The target is topoisomerase II from Pseudomonadota, possibly a single domain of it, with the sequence: MNNKLPIQRIRFRLAIPAEKYLAYYQGNAKDIAVHSEDNRNVRFPASAIRQFLTHDGIFGRFEIQFDENNKLIGVSLID

The starting antibody Fv, numbered sequentially along each chain, is: VH: QVQLVQSGAEVKKPGASVKVSCKAFGYTFTGYLIHWVRQAPGQGLEWVGWINPDSGVTSYAQKFQGRVTMTRDTSISTAYMELSRLRSDDTAVYYCARESNGPNALDIWGQGTMVTVSS VL: DIQMTQSPSSVSASVGDRVTIACRASESIVNELNWYQQRPGKAPQLLIYAADTLQSGVPSRFSGSGSGTDFTLTINSLQPEDFATYYCQQVYHTLDTFGGGTKLEIK

The two are predicted to dock like this:
């Protein structure tokens, strides 16, 4: 009996000023592309991190979780 | 246990403003976005916007930009939506809803607040 | 903005039937689509998120599928409590949009 494959956990830092984040949504770009700490290129919807938006922007170290089918299942601010 | 409780029905005249409240229970209010969604009688759901209760940052649907203001009071775990310069076609049930982390799904909804705008 | 088109706008069905409801996005939303059920006079309730993941407590007769632009909600073996209006919602773009709804009525 196969267990479910492990959740992929990908860590990266963000430093997106508020005006850049807001302008990003007003343009045609709807994805954020990051280079992870373990050297992977990752894309995810900009909406996935909107909970972390302050008046200063989105800053910190994040962990994004994908399931075995590469579905986004969570995003956490980790420090 | 986890729930959103909204203020009561409002009757307003055209040109007035309305402010609907949404009080959160049973969870950490500042940890989740609050959305506002309205529904005119016999019509579908229309997204109005969201507020981040922690930072106070908002995002509004373009249709409502300039007429809607979303605020919150974290000391009483309450979100507010104010709509100004009311018209008869603003008559609707206004819902607040909590967005889950990660999937951005509206997993908890308030009971709705009927706002009637009539001359 | 991303336009969401639901079809059909209404459907009549009997208890025990299998019903399929479609939702189409004007551009790819990958799998960032949610489904809601709204019973008459009630607030909507979340059924499915991320296109095909059932919310906790939702009966297994509900299922979702699709990716990109074309999505479906399927109700297997319709129950009396399933007669409601169903809405899809895209959450790929930060300006969320709902489909127009599909009303499921008793035949």
């Amino acid at each position: 009996m196969n267990n479910k494959l492990p959740i992929q956990r990908i860590r990266f830092r963000l430093a997106i000023p508020a005006e850049k984040y807001l302008a990003y949504y007003q343009g045609n770009a709807k994805d954020i592309a990051v280079h992870s700490e373990d050297n992977r290129n990752v894309r995810f919807p900009a909406s996935a991190i909107r909970q972390f938006l302050t008046h200063d922007g989105i800053f910190g170290r994040f962990e994004i979780q994908f399931d075995e089918n590469n579905k986004l299942i969570g995003v956490s601010l980790i420090d | 246990q986890v729930q959103l409780v909204q203020s009561g029905a409002e009757v307003k005249k055209p040109g007035a403003s309305v402010k609907v409240s949404c009080k959160a229970f049973g969870y950490t209010f500042t940890g989740y976005l609050i959305h506002w969604v309205r529904q005119a009688p016999g019509q579908g759901l229309e997204w109005v916007g969201w507020i981040n209760p922690d930072s106070g940052v908002t995002s509004y649907a373009q249709k409502f930009q300039g007429r809607v203001t979303m605020t919150r009071d974290t000391s009483i775990s309450t979100a507010y939506m104010e709509l100004s310069r009311l018209r008869s076609d603003d008559t609707a049930v206004y819902y607040c809803a909590r967005e889950s982390n990660g999937p951005n799904a509206l997993d908890i909804w308030g009971q709705g607040t009927m706002v009637t705008v009539s001359s | 903005d991303i336009q969401m088109t639901q079809s059909p706008s209404s459907v009549s069905a009997s208890v025990g039937d299998r019903v399929t409801i479609a939702c189409r996005a004007s551009e790819s939303i990958v799998n960032e689509l949610n489904w809601y059920q709204q019973r008459p006079g009630k607030a909507p309730q979340l059924l499915i998120y991320a296109a095909d993941t059932l919310q906790s407590g939702v009966p297994s007769r509900f299922s979702g599928s699709g990716s990109g632009t074309d999505f479906t909600l399927t109700i297997n073996s319709l129950q009396p409590e399933d007669f409601a209006t169903y809405y899809c919602q895209q959450v790929y773009h930060t300006l969320d949009t709902f489909g127009g709804g599909t009303k499921l009525e008793i035949k």

All structures and binding effects described here are computational predictions, and none was measured experimentally.

In the first round, heavy-chain Asn101 to Leu and Pro103 to Leu, both in CDR-H3, are together predicted to weaken binding. Asn101 hydrogen-bonds to target Gln51 and rests against it, while Pro103 only grazes target Ile73. The mutant cannot be placed reliably on the target. Leucine cannot replace the amide's hydrogen bond, and removing proline may loosen the loop, but the two effects are not separated. The starting sequence remains the working design.

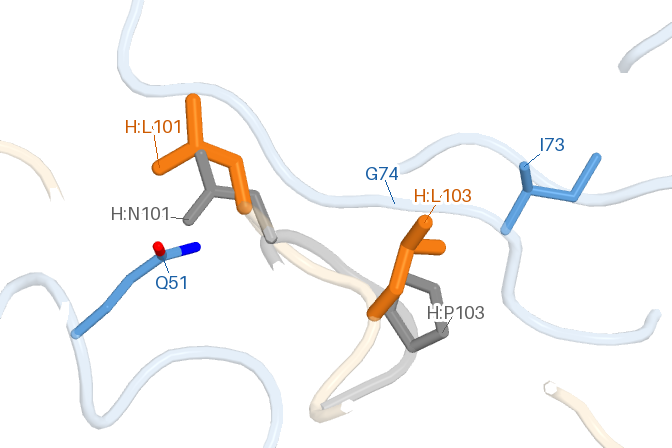
Heavy-chain Asn101 to Leu and Pro103 to Leu near target Gln51, Ile73 and Gly74, with old side chains gray, new ones orange and target residues blue. Each close-up shows one of several predicted models, with close polar atoms joined by dashes; a bond that most other predictions lack is treated as absent in the text.

Light-chain Ala50 to Gly, in CDR-L2, is predicted to be neutral. Alanine makes marginal contact with target Lys71, whereas glycine hydrogen-bonds to it through the backbone. Elsewhere, light-chain Ile2 loses contact with target Lys30. The exchange seems to bring no net gain, and alanine stays.

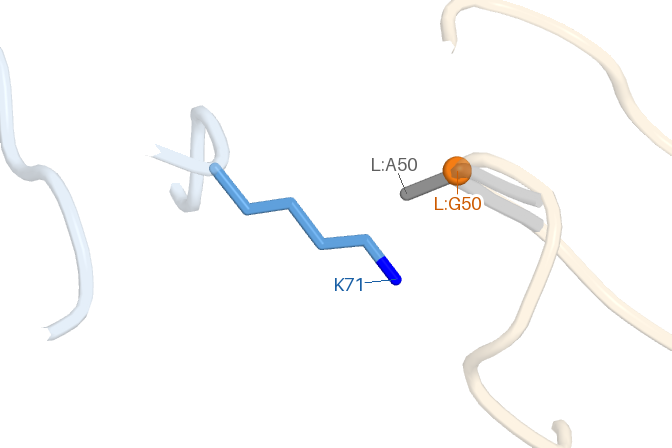
Light-chain Ala50 to Gly beside target Lys71.

Light-chain Tyr92 to Phe, in CDR-L3, is predicted to diminish binding. The tyrosine lies against target Lys30 and Pro45, hydrogen-bonds to target Asp31 and makes a backbone hydrogen bond to target Ser47. No dependable model of the mutant complex emerges. Because phenylalanine lacks only the hydroxyl, the bond to Asp31 is the likely loss, and tyrosine is retained.

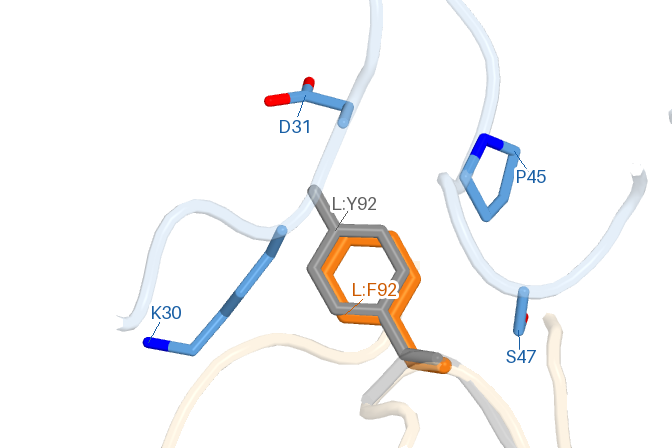
Light-chain Tyr92 to Phe among target Lys30, Asp31, Pro45 and Ser47.

Heavy-chain Gly56 to Leu, in CDR-H2, leaves predicted binding about the same. Both residues merely brush target His55, so the added hydrophobic bulk apparently finds little surface to cover. Heavy-chain Asn52 loses its hydrogen bond to the backbone of target Leu53, and light-chain Ile2 its contact with target Lys30, at no evident cost. The mutation is not kept.

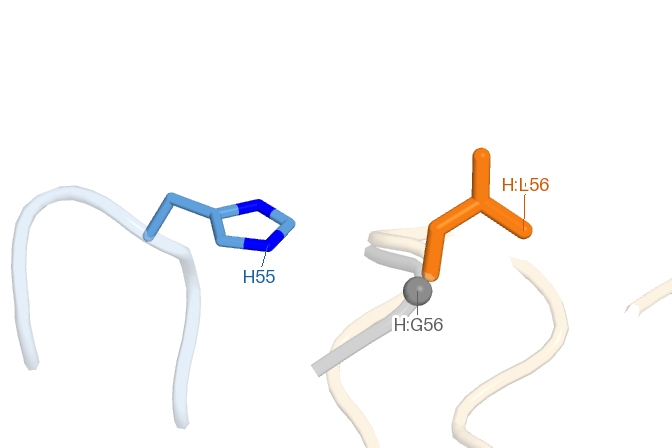
Heavy-chain Gly56 to Leu next to target His55.

Pairing heavy-chain Tyr32 to Thr with light-chain Ala50 to Tyr is predicted to be neutral. Heavy-chain position 32, in CDR-H1, has no stable target contact with either residue. Light-chain Tyr50 reaches further than alanine, covering target Lys71 and Leu72 and hydrogen-bonding to the Leu72 backbone. Contacts also appear at target Ala29 and Val75, but others disappear, including the salt bridge from light-chain Glu27 to target Lys30. Gains and losses may cancel, and the working design is unchanged.

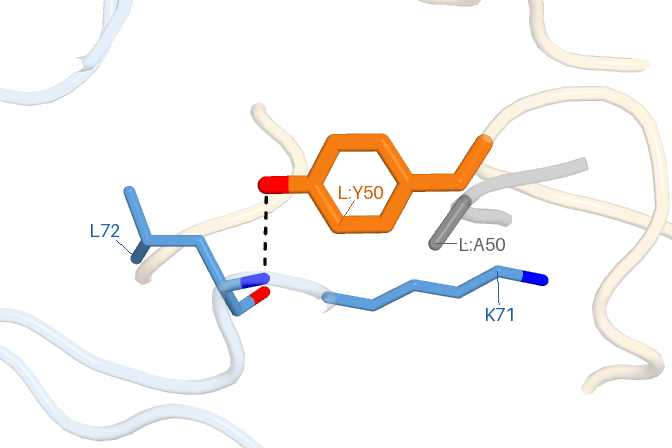
Light-chain Ala50 to Tyr with target Lys71 and Leu72.

Light-chain Ala50 to Arg has no appreciable effect on predicted binding. In place of alanine's faint contact with target Lys71, arginine leans on target Leu72 and hydrogen-bonds to its backbone. With glycine, tyrosine and arginine all tolerated, the side chain here seems to matter little, and alanine again stays.

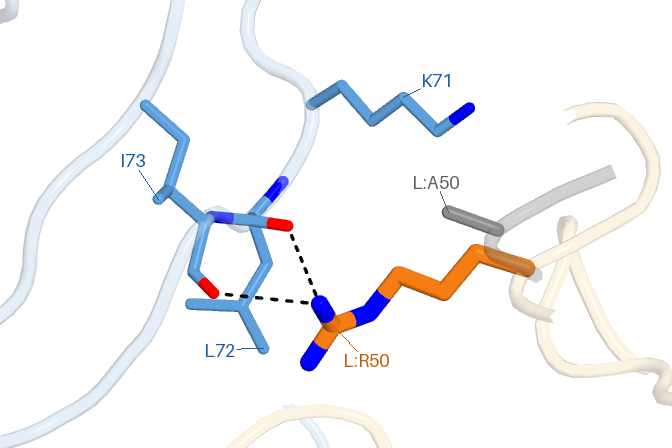
Light-chain Ala50 to Arg alongside target Lys71, Leu72 and Ile73.

The next round combines heavy-chain Val57 to Thr with light-chain Tyr92 to Asn and is predicted to be strongly deleterious. Val57, in CDR-H2, sits against target Leu53, Thr54 and His55, and threonine brings a polar group into that contact. Asparagine removes the ring that meets target Lys30 and Pro45 and is probably too short to reach target Asp31. Either change could contribute, and the mutant's binding position is uncertain. Both are discarded.

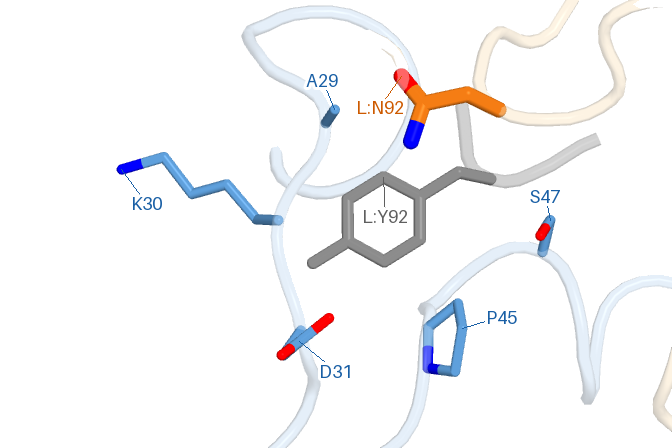
Light-chain Tyr92 to Asn among target Ala29, Lys30, Asp31, Pro45 and Ser47.

A variant with heavy-chain Val57 to Leu and light-chain Tyr92 to Thr is predicted to bind more weakly. Leucine keeps position 57 hydrophobic, while threonine has neither the ring nor the reach of tyrosine. The new contacts cannot be modelled with confidence. The result fits a need for Tyr92, although position 57 may share the blame, and neither mutation is kept.

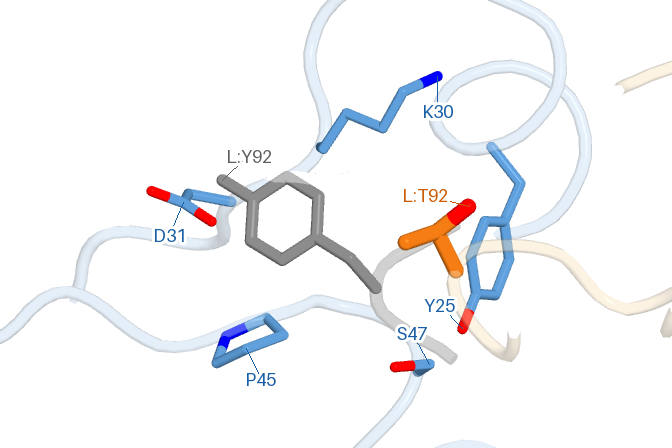
Light-chain Tyr92 to Thr with target Tyr25, Lys30, Asp31, Pro45 and Ser47.

Light-chain Asn31 to Asp and Leu95 to Gly are together predicted to boost binding. In CDR-L1, Asn31 simply rests against target Lys71, whereas the negatively charged aspartate forms a salt bridge with it. Position 95, in CDR-L3, makes no lasting target contact before or after, though glycine may let the loop settle differently. Heavy-chain Trp50 gains packing and a hydrogen bond with target Tyr25, and the backbone of light-chain Ala50 bonds to target Lys71, while some contacts with target Lys30, Ser47 and His55 lapse. Neither mutation can be credited alone, and both enter the working design.

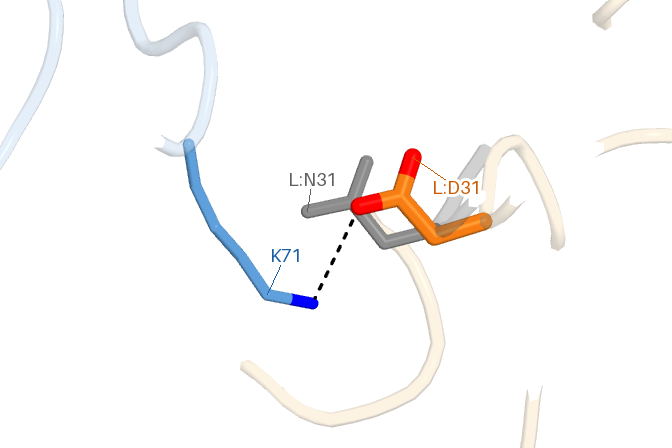
Light-chain Asn31 to Asp beside target Lys71.

Heavy-chain Asn52 to Tyr, in CDR-H2, is predicted to weaken binding sharply. The small amide hydrogen-bonds to the backbone of target Gln51 and Leu53, and the mutant yields no trustworthy bound structure. A bulky ring probably cannot fit so close to the target's main chain or reproduce those bonds. Asparagine is retained.

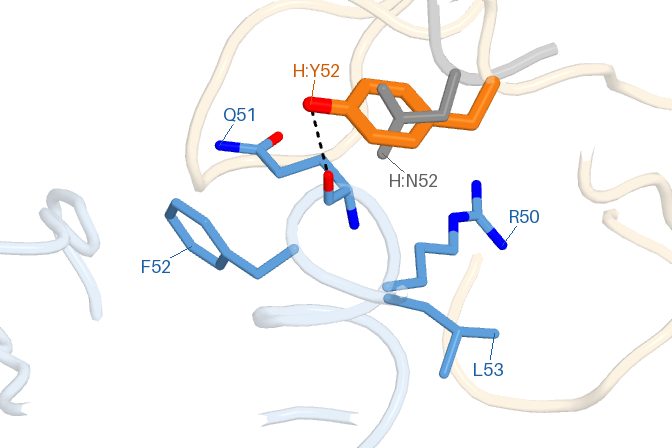
Heavy-chain Asn52 to Tyr near target Arg50, Gln51, Phe52 and Leu53.

Heavy-chain Ser55 to His, in the same loop, is predicted to be beneficial. Serine touches target Thr54 and hydrogen-bonds to the backbone of target Leu53, and histidine keeps only the Thr54 contact. Further away, heavy-chain Asn104 gains contact with target Arg50 and light-chain His93 with target Tyr25, while light-chain Asp31 loses its salt bridge to target Lys71. These contacts do not clearly explain the improvement. The histidine is carried forward.

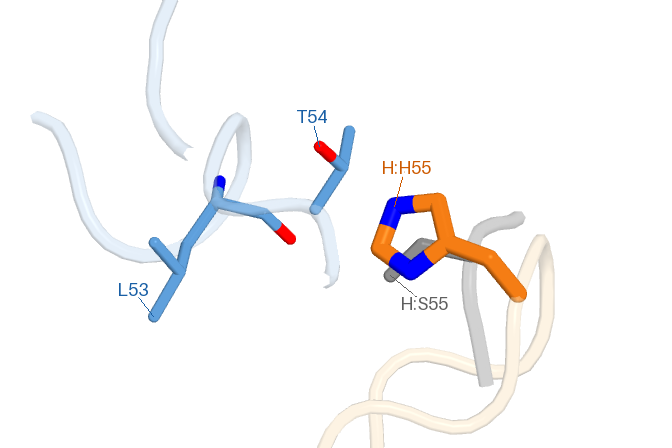
Heavy-chain Ser55 to His with target Leu53 and Thr54.

Light-chain Tyr92 to Phe, now made in the updated working design, is again predicted to be deleterious. This time the complex can be modelled: phenylalanine keeps the contact with target Pro45 and the backbone bond to target Ser47, but loses both the hydrogen bond to target Asp31 and the contact with target Lys30. This supports a role for the hydroxyl, and tyrosine stays.

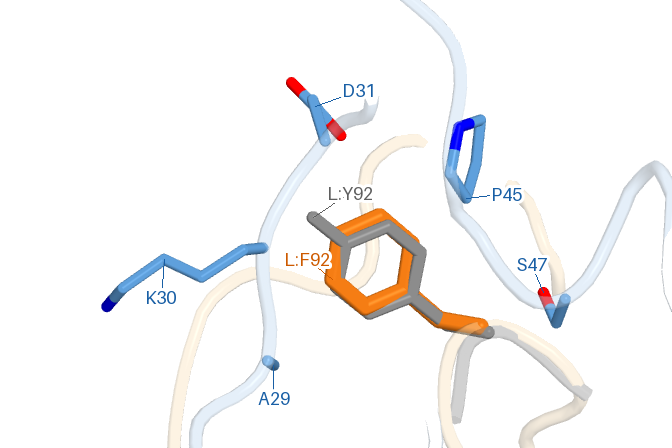
Light-chain Tyr92 to Phe near target Ala29, Lys30, Asp31, Pro45 and Ser47.

Light-chain Thr94 to Trp, in CDR-L3, is predicted to strengthen binding. The threonine, which began against target Ala46 and Ser47, lies against target Tyr25 and Gln26 in the working design. Tryptophan meets the same two residues, and its broad ring plausibly covers them more fully, although light-chain His93 gives up its packing against target Tyr25. The mutation joins the working design.

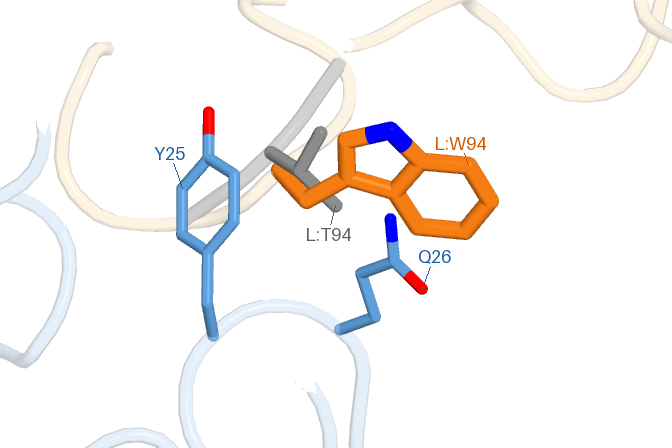
Light-chain Thr94 to Trp beside target Tyr25 and Gln26.

Heavy-chain His55 to Pro is predicted to be neutral. Proline contacts target Thr54 as histidine does, which suggests that this position depends more on packing than on any chemistry particular to the imidazole. Histidine remains in place.

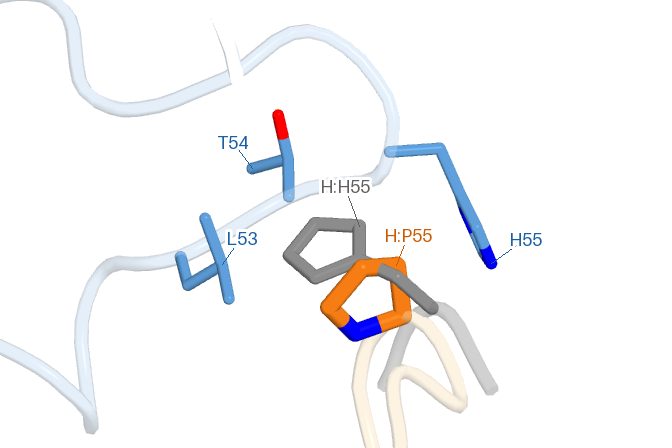
Heavy-chain His55 to Pro alongside target Leu53, Thr54 and His55.

With light-chain His93 to Phe and Trp94 to Leu, the antibody is predicted to bind much more weakly. His93 hydrogen-bonds to the backbone of target Tyr25 and contacts target Gln26, Gly27 and Lys30, whereas phenylalanine retains only Lys30. Leu94 still meets target Tyr25 and Gln26, with a smaller side chain. Heavy-chain Trp50 loses its hold on target Tyr25 and light-chain Glu27 its salt bridge to target Lys30, and added CDR-H3 contacts with target Ser47 and Gln51 apparently do not compensate. A looser fit around Tyr25 is the likely cause, though it cannot be assigned to one mutation. Neither is kept.

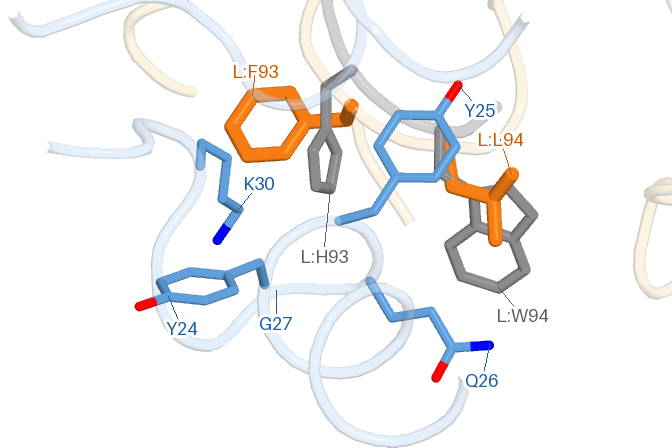
Light-chain His93 to Phe and Trp94 to Leu among target Tyr24, Tyr25, Gln26, Gly27 and Lys30.

The best design carries heavy-chain Ser55 to His together with light-chain Asn31 to Asp, Thr94 to Trp and Leu95 to Gly. It is predicted to bind far more tightly than the starting antibody, and its interface is modelled with confidence. Its sequence is: VH: QVQLVQSGAEVKKPGASVKVSCKAFGYTFTGYLIHWVRQAPGQGLEWVGWINPDHGVTSYAQKFQGRVTMTRDTSISTAYMELSRLRSDDTAVYYCARESNGPNALDIWGQGTMVTVSS VL: DIQMTQSPSSVSASVGDRVTIACRASESIVDELNWYQQRPGKAPQLLIYAADTLQSGVPSRFSGSGSGTDFTLTINSLQPEDFATYYCQQVYHWGDTFGGGTKLEIK

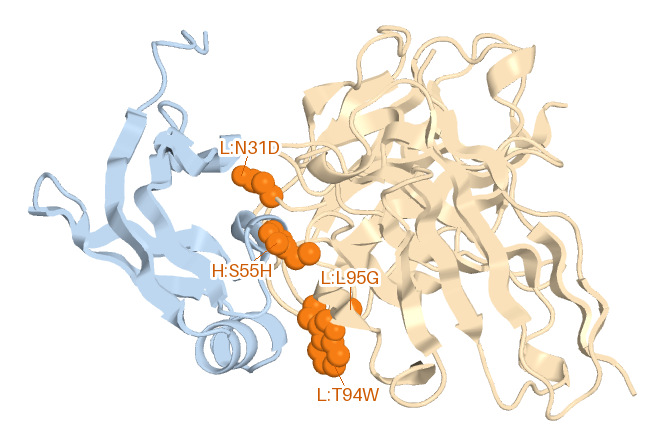
The whole final complex, with the target pale blue, the antibody pale orange and the side chains that differ from the start as orange spheres.

Against this target, the predictions favor a CDR-L3 that combines aromatic surface with specific hydrogen bonds. On the light chain, that means tyrosine at 92 to reach target Asp31 and tryptophan at 94 over target Tyr25 and Gln26. Histidine at 93, bonded to the target Tyr25 backbone, and the combination of aspartate at 31 with glycine at 95 are also favored, on the evidence of paired mutations only. In CDR-H2, the preferred arrangement is a compact heavy-chain Asn52 bonded to the target backbone, with histidine or proline at heavy-chain 55 against target Thr54. Heavy-chain Val57 covers the adjoining target loop, though it is never changed alone.

The modelled interface also matches the target's positive charges with acidic side chains: heavy-chain Glu99 and light-chain Asp96 pair with target Arg50, light-chain Glu27 with target Lys30, and light-chain Asp52 with target Lys71. Heavy-chain Leu33 and Trp50 add packing around target Arg50. None of these positions is tested by mutation.

The predictions argue against removing the hydroxyl or ring of light-chain Tyr92, placing a large ring at heavy-chain 52, putting leucines at both heavy-chain 101 and 103, or exchanging light-chain His93 and Trp94 for phenylalanine and leucine. Extra bulk at light-chain 50 or heavy-chain 56 is tolerated but brings no predicted gain in binding, even where it adds contacts.